The target is a DUF952 domain-containing protein from a Chloroflexota bacterium. The site of interest is built largely from loops, with help from helices and a strand, and it mixes acidic side chains with hydrophobic ones.

The target sequence, which may be one domain of the protein: MFHITTDADWARAQAEGAYSASTRELTLAQVGFVHCAFEEQVAGVANSFFRGVAKLVVLRISIDKLNAEVRYEDLEGGNVLFPHVYGPLNLDAVVAVMALPRGRDGTFTFTVAATS

The starting design, a 79-residue minibinder: SEHLERVRRDLARLMEDPEGRRRAEEVLERVRRGEISENEGIRRLRRLLREFGIEEEPGPYPSAYIKYLVRQAVRRLSQ

This is the structural model for those sequences.
Amino acid sequence: MFHITTDADWARAQAEGAYSASTRELTLAQVGFVHCAFEEQVAGVANSFFRGVAKLVVLRISIDKLNAEVRYEDLEGGNVLFPHVYGPLNLDAVVAVMALPRGRDGTFTFTVAATS
Amino acid sequence: SEHLERVRRDLARLMEDPEGRRRAEEVLERVRRGEISENEGIRRLRRLLREFGIEEEPGPYPSAYIKYLVRQAVRRLSQ
């Protein structure tokens, strides 16, 4: 399971001991969940909602290590499920922090195999 | 952000139509009363936006912005 964030928000989470944002500019308290994505959804989310945002990173999250409940929900209306974490991400559940590079055309691509 | 302002504008366009406003306010009141969940309220408001021709196709992550605005609106009704 994956989550797109900024290096600043990730650094704040490390200083505070838990991750409490949700999506671009919104917090967990404002939304009620951390908006996550499956691997195949990451690039689409980045290109739709994170163009123009600098210093993006992707958190790889182990569901087995999460303290908070994960729900798979279609709130978008397209019959597409997204994973939502109903609580803060405990930091020991974050098993990798990965760059989200932008190509020459300014679009994001994401595959886990390309980063190893 | 541009995404939050877009959702705010789309909800405002729905509310400009008297029937759209009536139906949207009914959804929000049912959420406030606990008769439907926040997430069910969001699904119904998304459906209304499509029915009124304001949002023609779903996109990733607009629901978080709608959920934030719904939570704010419900808090105002509870004051």

At the outset, the binder's helix 4 lies against target Leu26, Gln30, Val31 and Phe33, while helix 3 meets target Glu73 through Glu76 and Tyr86. The loop between these helices rests on target Phe49, and the binder's N-terminus reaches target Glu25.

All structures and binding effects here come from a computer model's assessment of the interface, not from measurement. Each mutant is made from, and compared with, the best design so far, called the baseline.

What happens when the binder's loop residue Tyr61 changes to Ala, along with Ser63 to Asn in helix 4? Computed binding goes down. Tyr61 only grazes target Phe49 and Glu76, whereas Ser63 sits against target Leu75 and hydrogen-bonds to Glu76. The mutant cannot be placed reliably on the target, and the effects of the two substitutions cannot be separated.

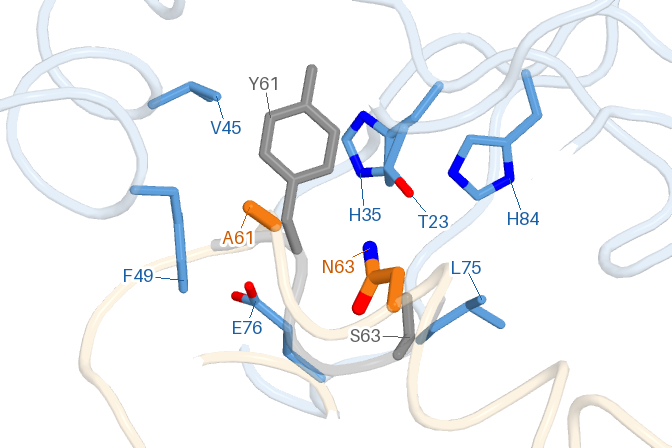
Ser63 to Asn and Tyr61 to Ala near target Phe49, Leu75 and Glu76, with old side chains gray, new ones orange and target residues blue. Each close-up shows one of several predicted models, with close polar atoms joined by dashes; a bond that most other predictions lack is treated as absent in the text.

How about Tyr61 to Gln, paired with Lys67 to Trp in helix 4? This pair is predicted to diminish binding. Lys67 lies across target Val31 and Phe33, where a rigid indole may fit less easily than a flexible chain. However, the Tyr61 ring is also gone, and there is no dependable model of the complex to show which change matters.

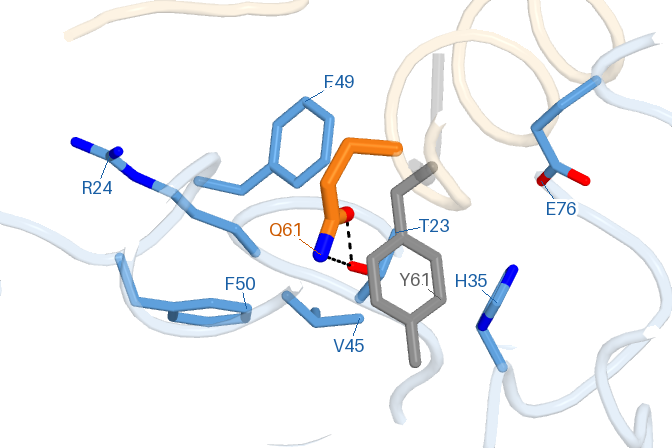
Tyr61 to Gln, with target Thr23, Phe49 and Glu76.

What does Ala64 to His do in helix 4? Computed binding stays about level, and the baseline keeps Ala. The histidine trades contact with target Val31 for Thr23 and Phe49. Binder Ser63 swaps a hydrogen bond to target Glu76 for one to the Leu75 backbone, while target Glu25 gains a bond from binder Tyr65 but loses packing from Ser1. These exchanges may simply cancel.

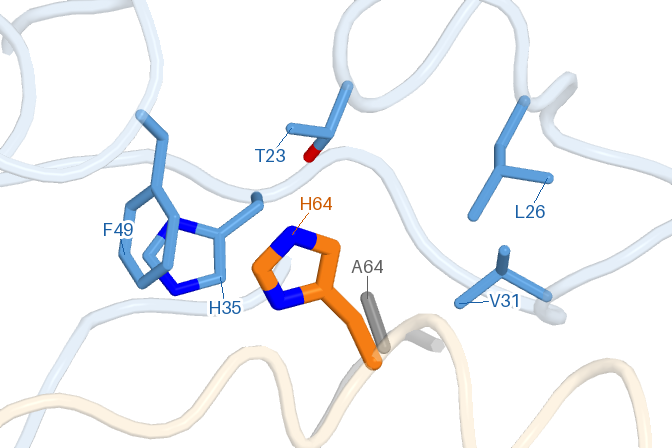
Ala64 to His, with target Thr23, Val31 and Phe49.

What if the binder's loop takes Gly59 to Lys and Pro60 to Ile? The modelled interface improves, and this mutant becomes the baseline. Where glycine has no steady contact, Lys59 lies against target Phe49 and hydrogen-bonds to the Glu76 backbone. Ile60 only brushes target Ser48 and Phe49, giving up proline's packing on that ring. Lysine's long hydrocarbon stem and charged tip plausibly suit this aromatic and acidic patch, although neither substitution is tested alone. Binder Tyr65 also gains a hydrogen bond to target Glu25.

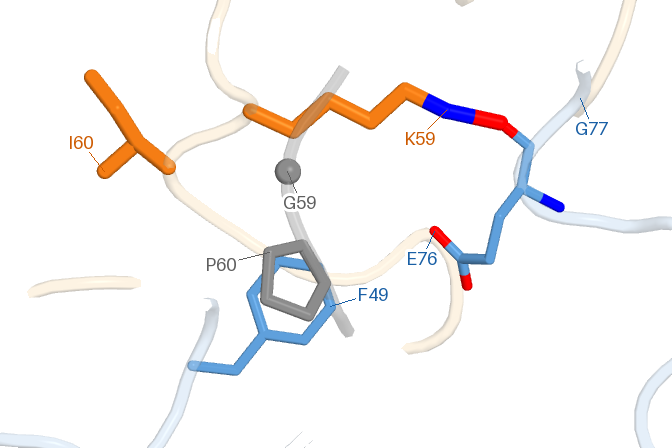
Gly59 to Lys and Pro60 to Ile near target Phe49, Glu76 and Gly77, with the old binder laid onto the new pose.

How does helix 4 respond to Tyr65 to Phe? Removing the hydroxyl is predicted to diminish binding. The ring still meets target Leu26 and now touches Arg24, but its hydrogen bond and packing with Glu25 disappear. Binder Lys59 also loses its contacts with target Phe49 and the Glu76 backbone, so the hydroxyl may help position the binder as a whole.

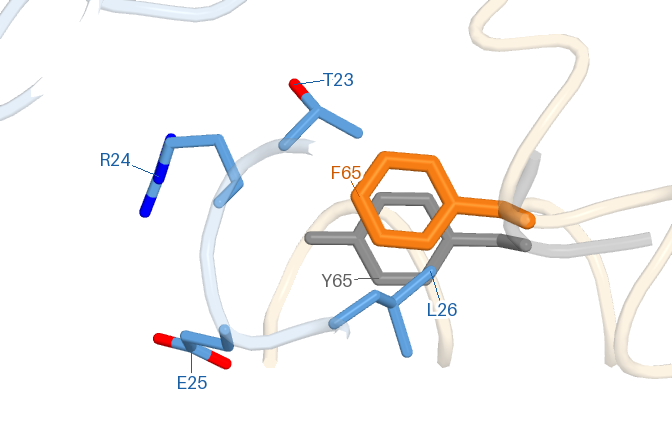
Tyr65 to Phe, with target Arg24, Glu25 and Leu26.

And Arg71 to Gln, farther along the same helix? Computed binding goes down sharply, and no trustworthy bound arrangement emerges. Binder Arg71 rests on target Val31 and hydrogen-bonds to the backbone of Gln30 and Val31. Glutamine can donate hydrogen bonds too, but it probably lacks the reach and charge that suit these carbonyls.

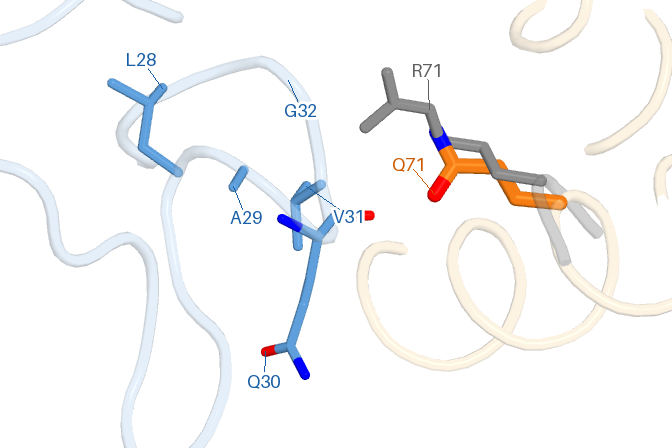
Binder Arg71 to Gln, with target Ala29, Gln30 and Val31.

What comes of Asn39 to Arg in helix 3, together with Ile60 to Val in the loop? The modelled interface deteriorates greatly, leaving the binder's placement uncertain. Asn39 hydrogen-bonds to target Glu73 and Tyr86 while touching Leu75, whereas Ile60 hardly meets the target. An oversized arginine in that compact network is the likelier cause, though the pairing leaves this unproven.

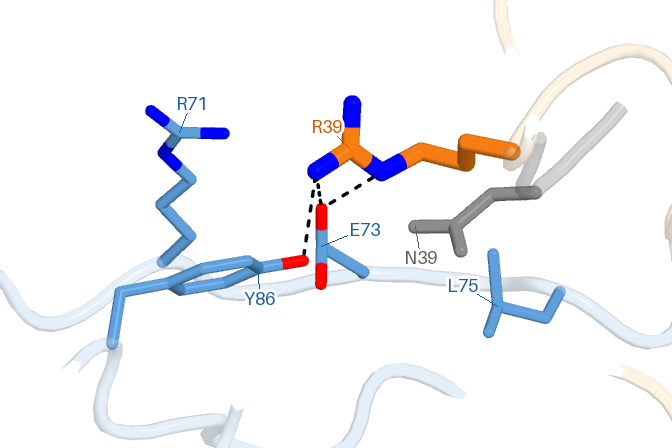
Asn39 to Arg, with target Glu73, Leu75 and Tyr86.

How does Leu4 to Lys fare in helix 1? It is predicted to diminish binding severely, with no clear docking position. Leu4 makes only glancing contact with target Glu25 and Leu26, so the contacts do not explain the loss. Leucine may support the binder's own fold in a way that a charged residue cannot.

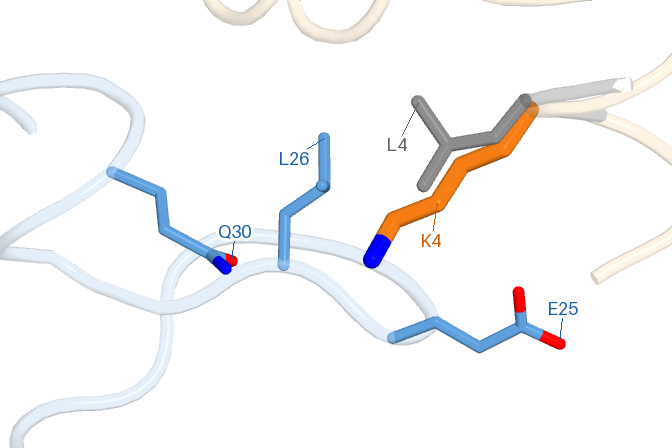
Leu4 to Lys, with target Glu25, Leu26 and Gln30.

What about Pro62 to Lys in the loop, with Tyr68 to Ile in helix 4? Computed binding goes down steeply, and the complex is too uncertain to read. In the baseline, Pro62 rests on target Phe49 and Tyr68 covers target Leu26 and Gln30. Losing either the rigid proline or the broad aromatic face could spoil the fit.

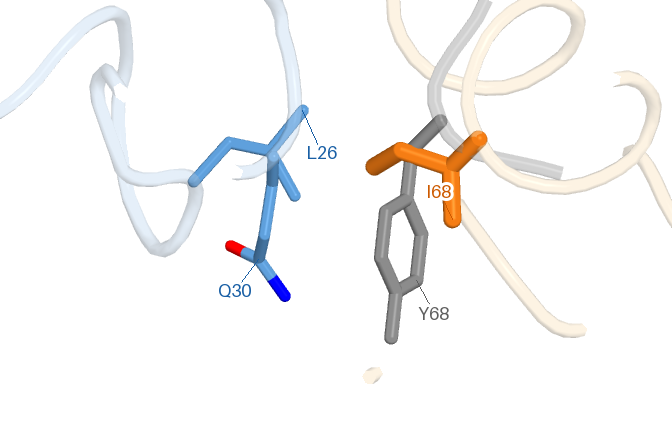
Tyr68 to Ile, with target Leu26 and Gln30.

Where do Asn39 to Asp and Tyr68 to Trp lead? The modelled interface deteriorates badly, and the binder finds no convincing position. Aspartate cannot donate hydrogen bonds as asparagine does, and it would put negative charge beside target Glu73. Tryptophan may also crowd target Leu26 and Gln30, so either substitution could be responsible.

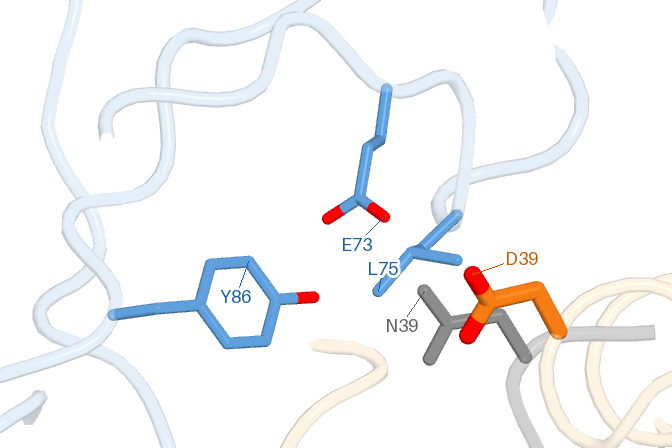
Asn39 to Asp, with target Glu73, Leu75 and Tyr86.

What follows from Ile42 to Phe in helix 3, combined with Lys59 to Arg? Together they are predicted to diminish binding greatly. Ile42 sits against target Leu75, where a ring might be too bulky. Arginine keeps the charge of Lys59, but its broad tip may fit differently by target Phe49 and Glu76. Without a reliable structure, both ideas remain guesses.

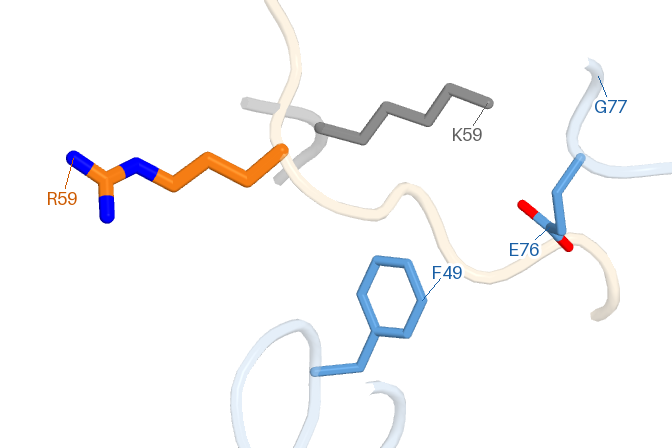
Lys59 to Arg near target Phe49, Glu76 and Gly77, with the mutant laid onto the earlier design's pose.

What does Asn39 to His do by itself? Computed binding goes down. Histidine keeps the contact with target Leu75 but loses the hydrogen bonds to Glu73 and Tyr86, and a new salt bridge from binder Lys59 to target Glu76 does not compensate. Taken with the Arg and Asp mutants, this suggests that the position favors the size and bonding pattern of a small amide.

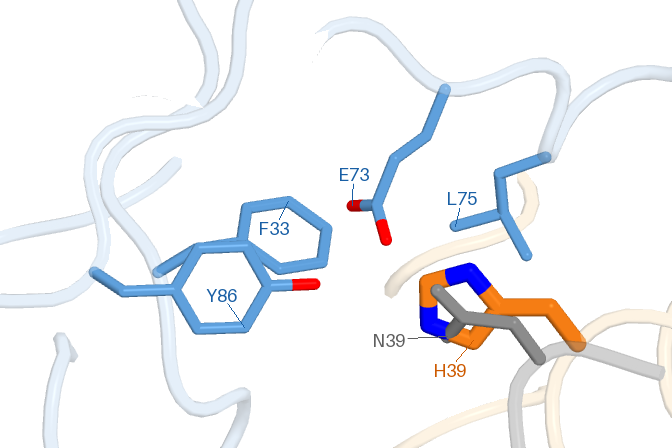
Asn39 to His, with target Phe33, Glu73, Leu75 and Tyr86.

At the binder's N-terminus, what is the effect of Ser1 to Glu? The modelled interface deteriorates sharply, and no bound position is well supported. Ser1 touches and hydrogen-bonds to target Glu25. A glutamate here would set one carboxylate beside another, making repulsion a reasonable explanation.

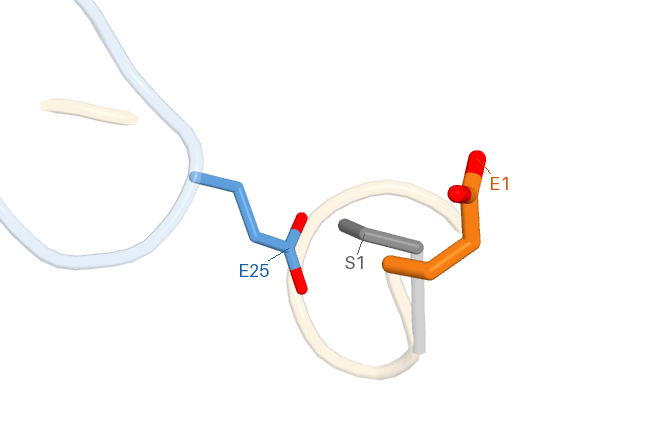
Ser1 to Glu, with target Glu25.

How does Ser63 to Gly play out in helix 4? It is predicted to diminish binding. Glycine keeps a hydrogen bond from its backbone to target Glu76, but the side-chain bond to Glu76 and the contacts with Leu75 vanish. Binder Arg46 also loses its salt bridge to target Glu76, despite making other contacts there. The small hydroxyl seems to help organize this region.

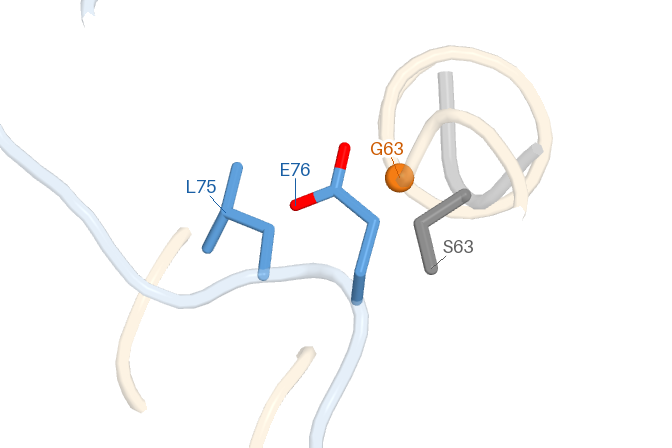
Ser63 to Gly, with target Leu75 and Glu76.

What happens with Ile42 to Ala and Ile60 to Pro, which restores the starting residue at that loop position? Computed binding goes up, and both substitutions enter the baseline. Ala42 only skims target Leu75 and Pro60 makes no steady contact, so their own contacts do not explain the gain. The binder may settle differently: its Lys67 gains a hydrogen bond to the target Val31 backbone, and its Ser63 packs against target Glu76 while releasing the Leu75 backbone.

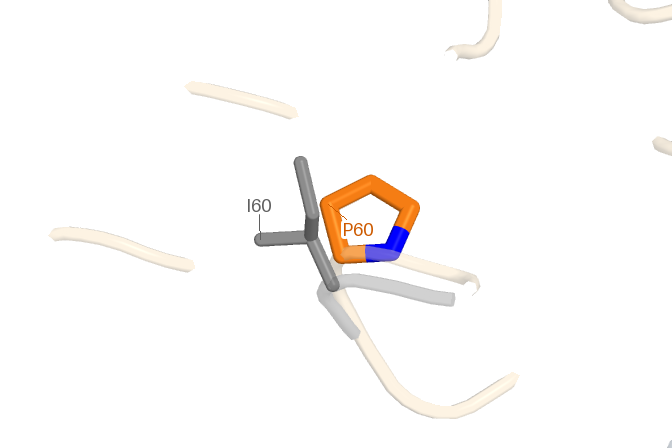
Ile60 to Pro, with no target residue close enough to be drawn.

How does the binder's loop take Tyr61 to Met? Computed binding goes down by a wide margin. Methionine actually sits more firmly against target Phe49 than tyrosine does, so the local contact does not account for the drop. Elsewhere, binder Tyr65 loses its hydrogen bond and packing with target Glu25 and bonds to the Arg24 backbone instead. The Tyr61 ring may help shape the loop leading into helix 4, an idea that also fits the earlier Ala and Gln mutants.

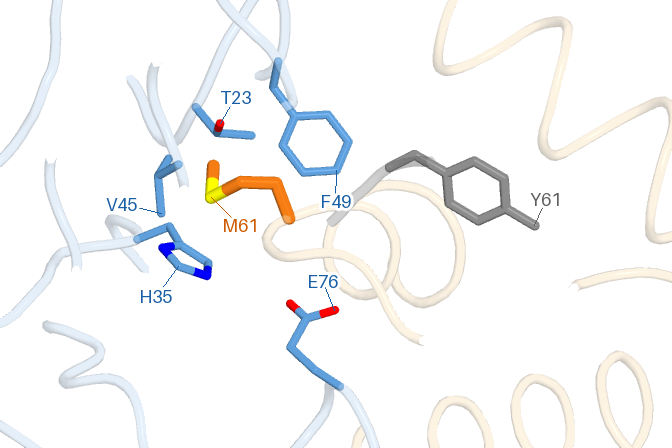
Tyr61 to Met near target Thr23, Phe49 and Glu76, with the old binder laid onto the new pose.

What about Arg43 to Tyr in helix 3? The modelled interface deteriorates. Arginine lies along target Leu75 and hydrogen-bonds to the Asp74 backbone, whereas tyrosine merely grazes Asp74, Leu75 and Gly77. The stiff ring apparently cannot combine packing and bonding as the flexible arginine does.

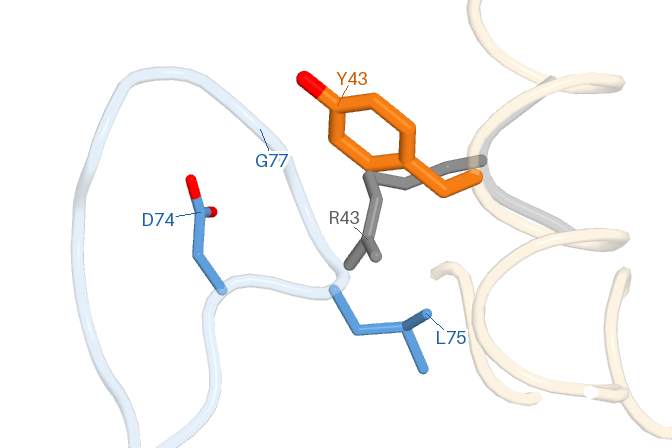
Arg43 to Tyr, with target Asp74, Leu75 and Gly77.

In helix 1, what results from His3 to Met? This substitution is predicted to boost binding, and it joins the baseline. Histidine touches and hydrogen-bonds to target Arg24. Methionine gives up that bond but keeps the packing and also reaches target Phe49. A flexible, nonpolar chain spanning both residues seems to be worth more here than the hydrogen bond.

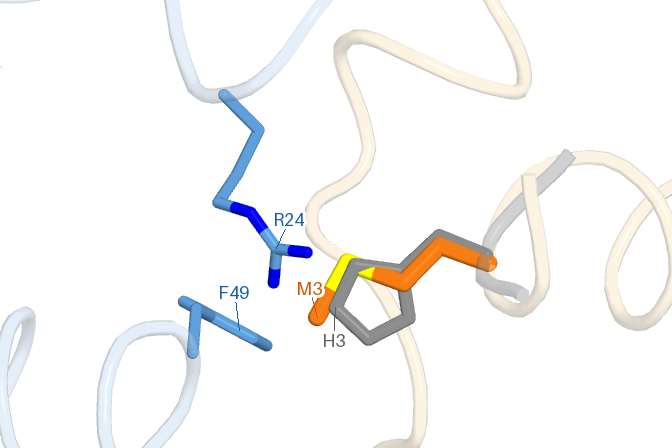
His3 to Met, with target Arg24 and Phe49.

What if Tyr61 to Leu in the loop is combined with Tyr68 to His in helix 4? The modelled interface deteriorates severely. Leu61 just brushes target Phe49 and Glu76, and His68 still lies against target Leu26 and Gln30, so these contacts explain little. Packing is lost elsewhere, between binder Ser1, Met3 and Ser63 and target Glu25, Arg24 and Glu76, respectively. One or both tyrosines may help seat the binder across the site.

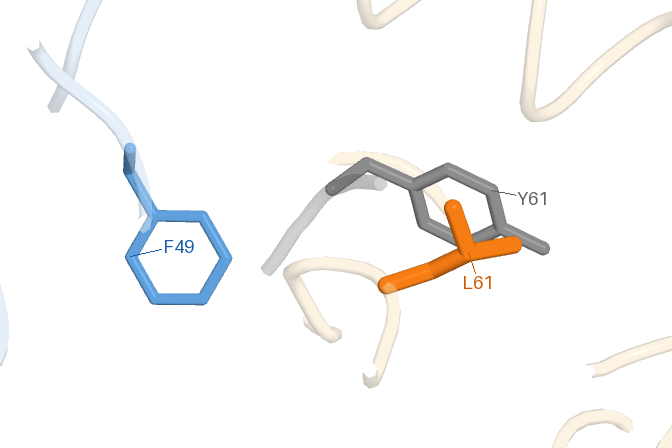
Tyr61 to Leu, with target Phe49.

The best design overall carries His3 to Met, Ile42 to Ala and Gly59 to Lys, with position 60 back at its original proline. Its computed binding is far better than that of the starting design, and its interface is modelled with confidence.

The final sequence: SEMLERVRRDLARLMEDPEGRRRAEEVLERVRRGEISENEGARRLRRLLREFGIEEEPKPYPSAYIKYLVRQAVRRLSQ

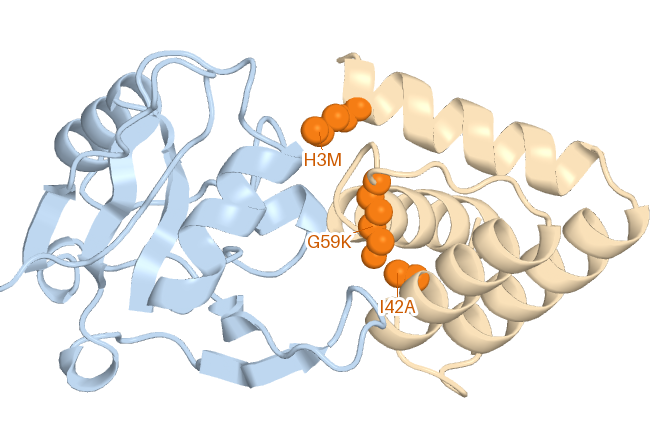
The whole final complex, with the target pale blue, the binder pale orange and the changed side chains Met3, Ala42 and Lys59 as orange spheres.

Around target Glu73 through Glu76, the predictions favor polar groups that meet the acids and backbone while leaving room to pack against Leu75. On the binder, that means a small amide at Asn39, a hydroxyl at Ser63 and long, positively charged chains at Arg43 and Lys59. Binder Arg46 adds a salt bridge, though no mutant tests it. A small residue at position 42 appears suitable, but that evidence comes only from paired substitutions.

Along target Glu25 through Phe33, they favor a helix that combines packing with hydrogen bonds: Tyr65 with its hydroxyl, Tyr68 with its broad ring, and Lys67 and Arg71 reaching the target backbone. Target Phe49 seems best met by nonpolar surface, supplied by binder Met3, Pro62 and the stem of Lys59.

The predictions disfavor an acid beside target Glu25, as at binder position 1, and the loss of the hydrogen bonds made by binder Asn39, Arg43, Ser63, Tyr65 and Arg71. They also favor keeping binder Leu4 and Tyr61, whose light contact with the target does not make them safe to replace.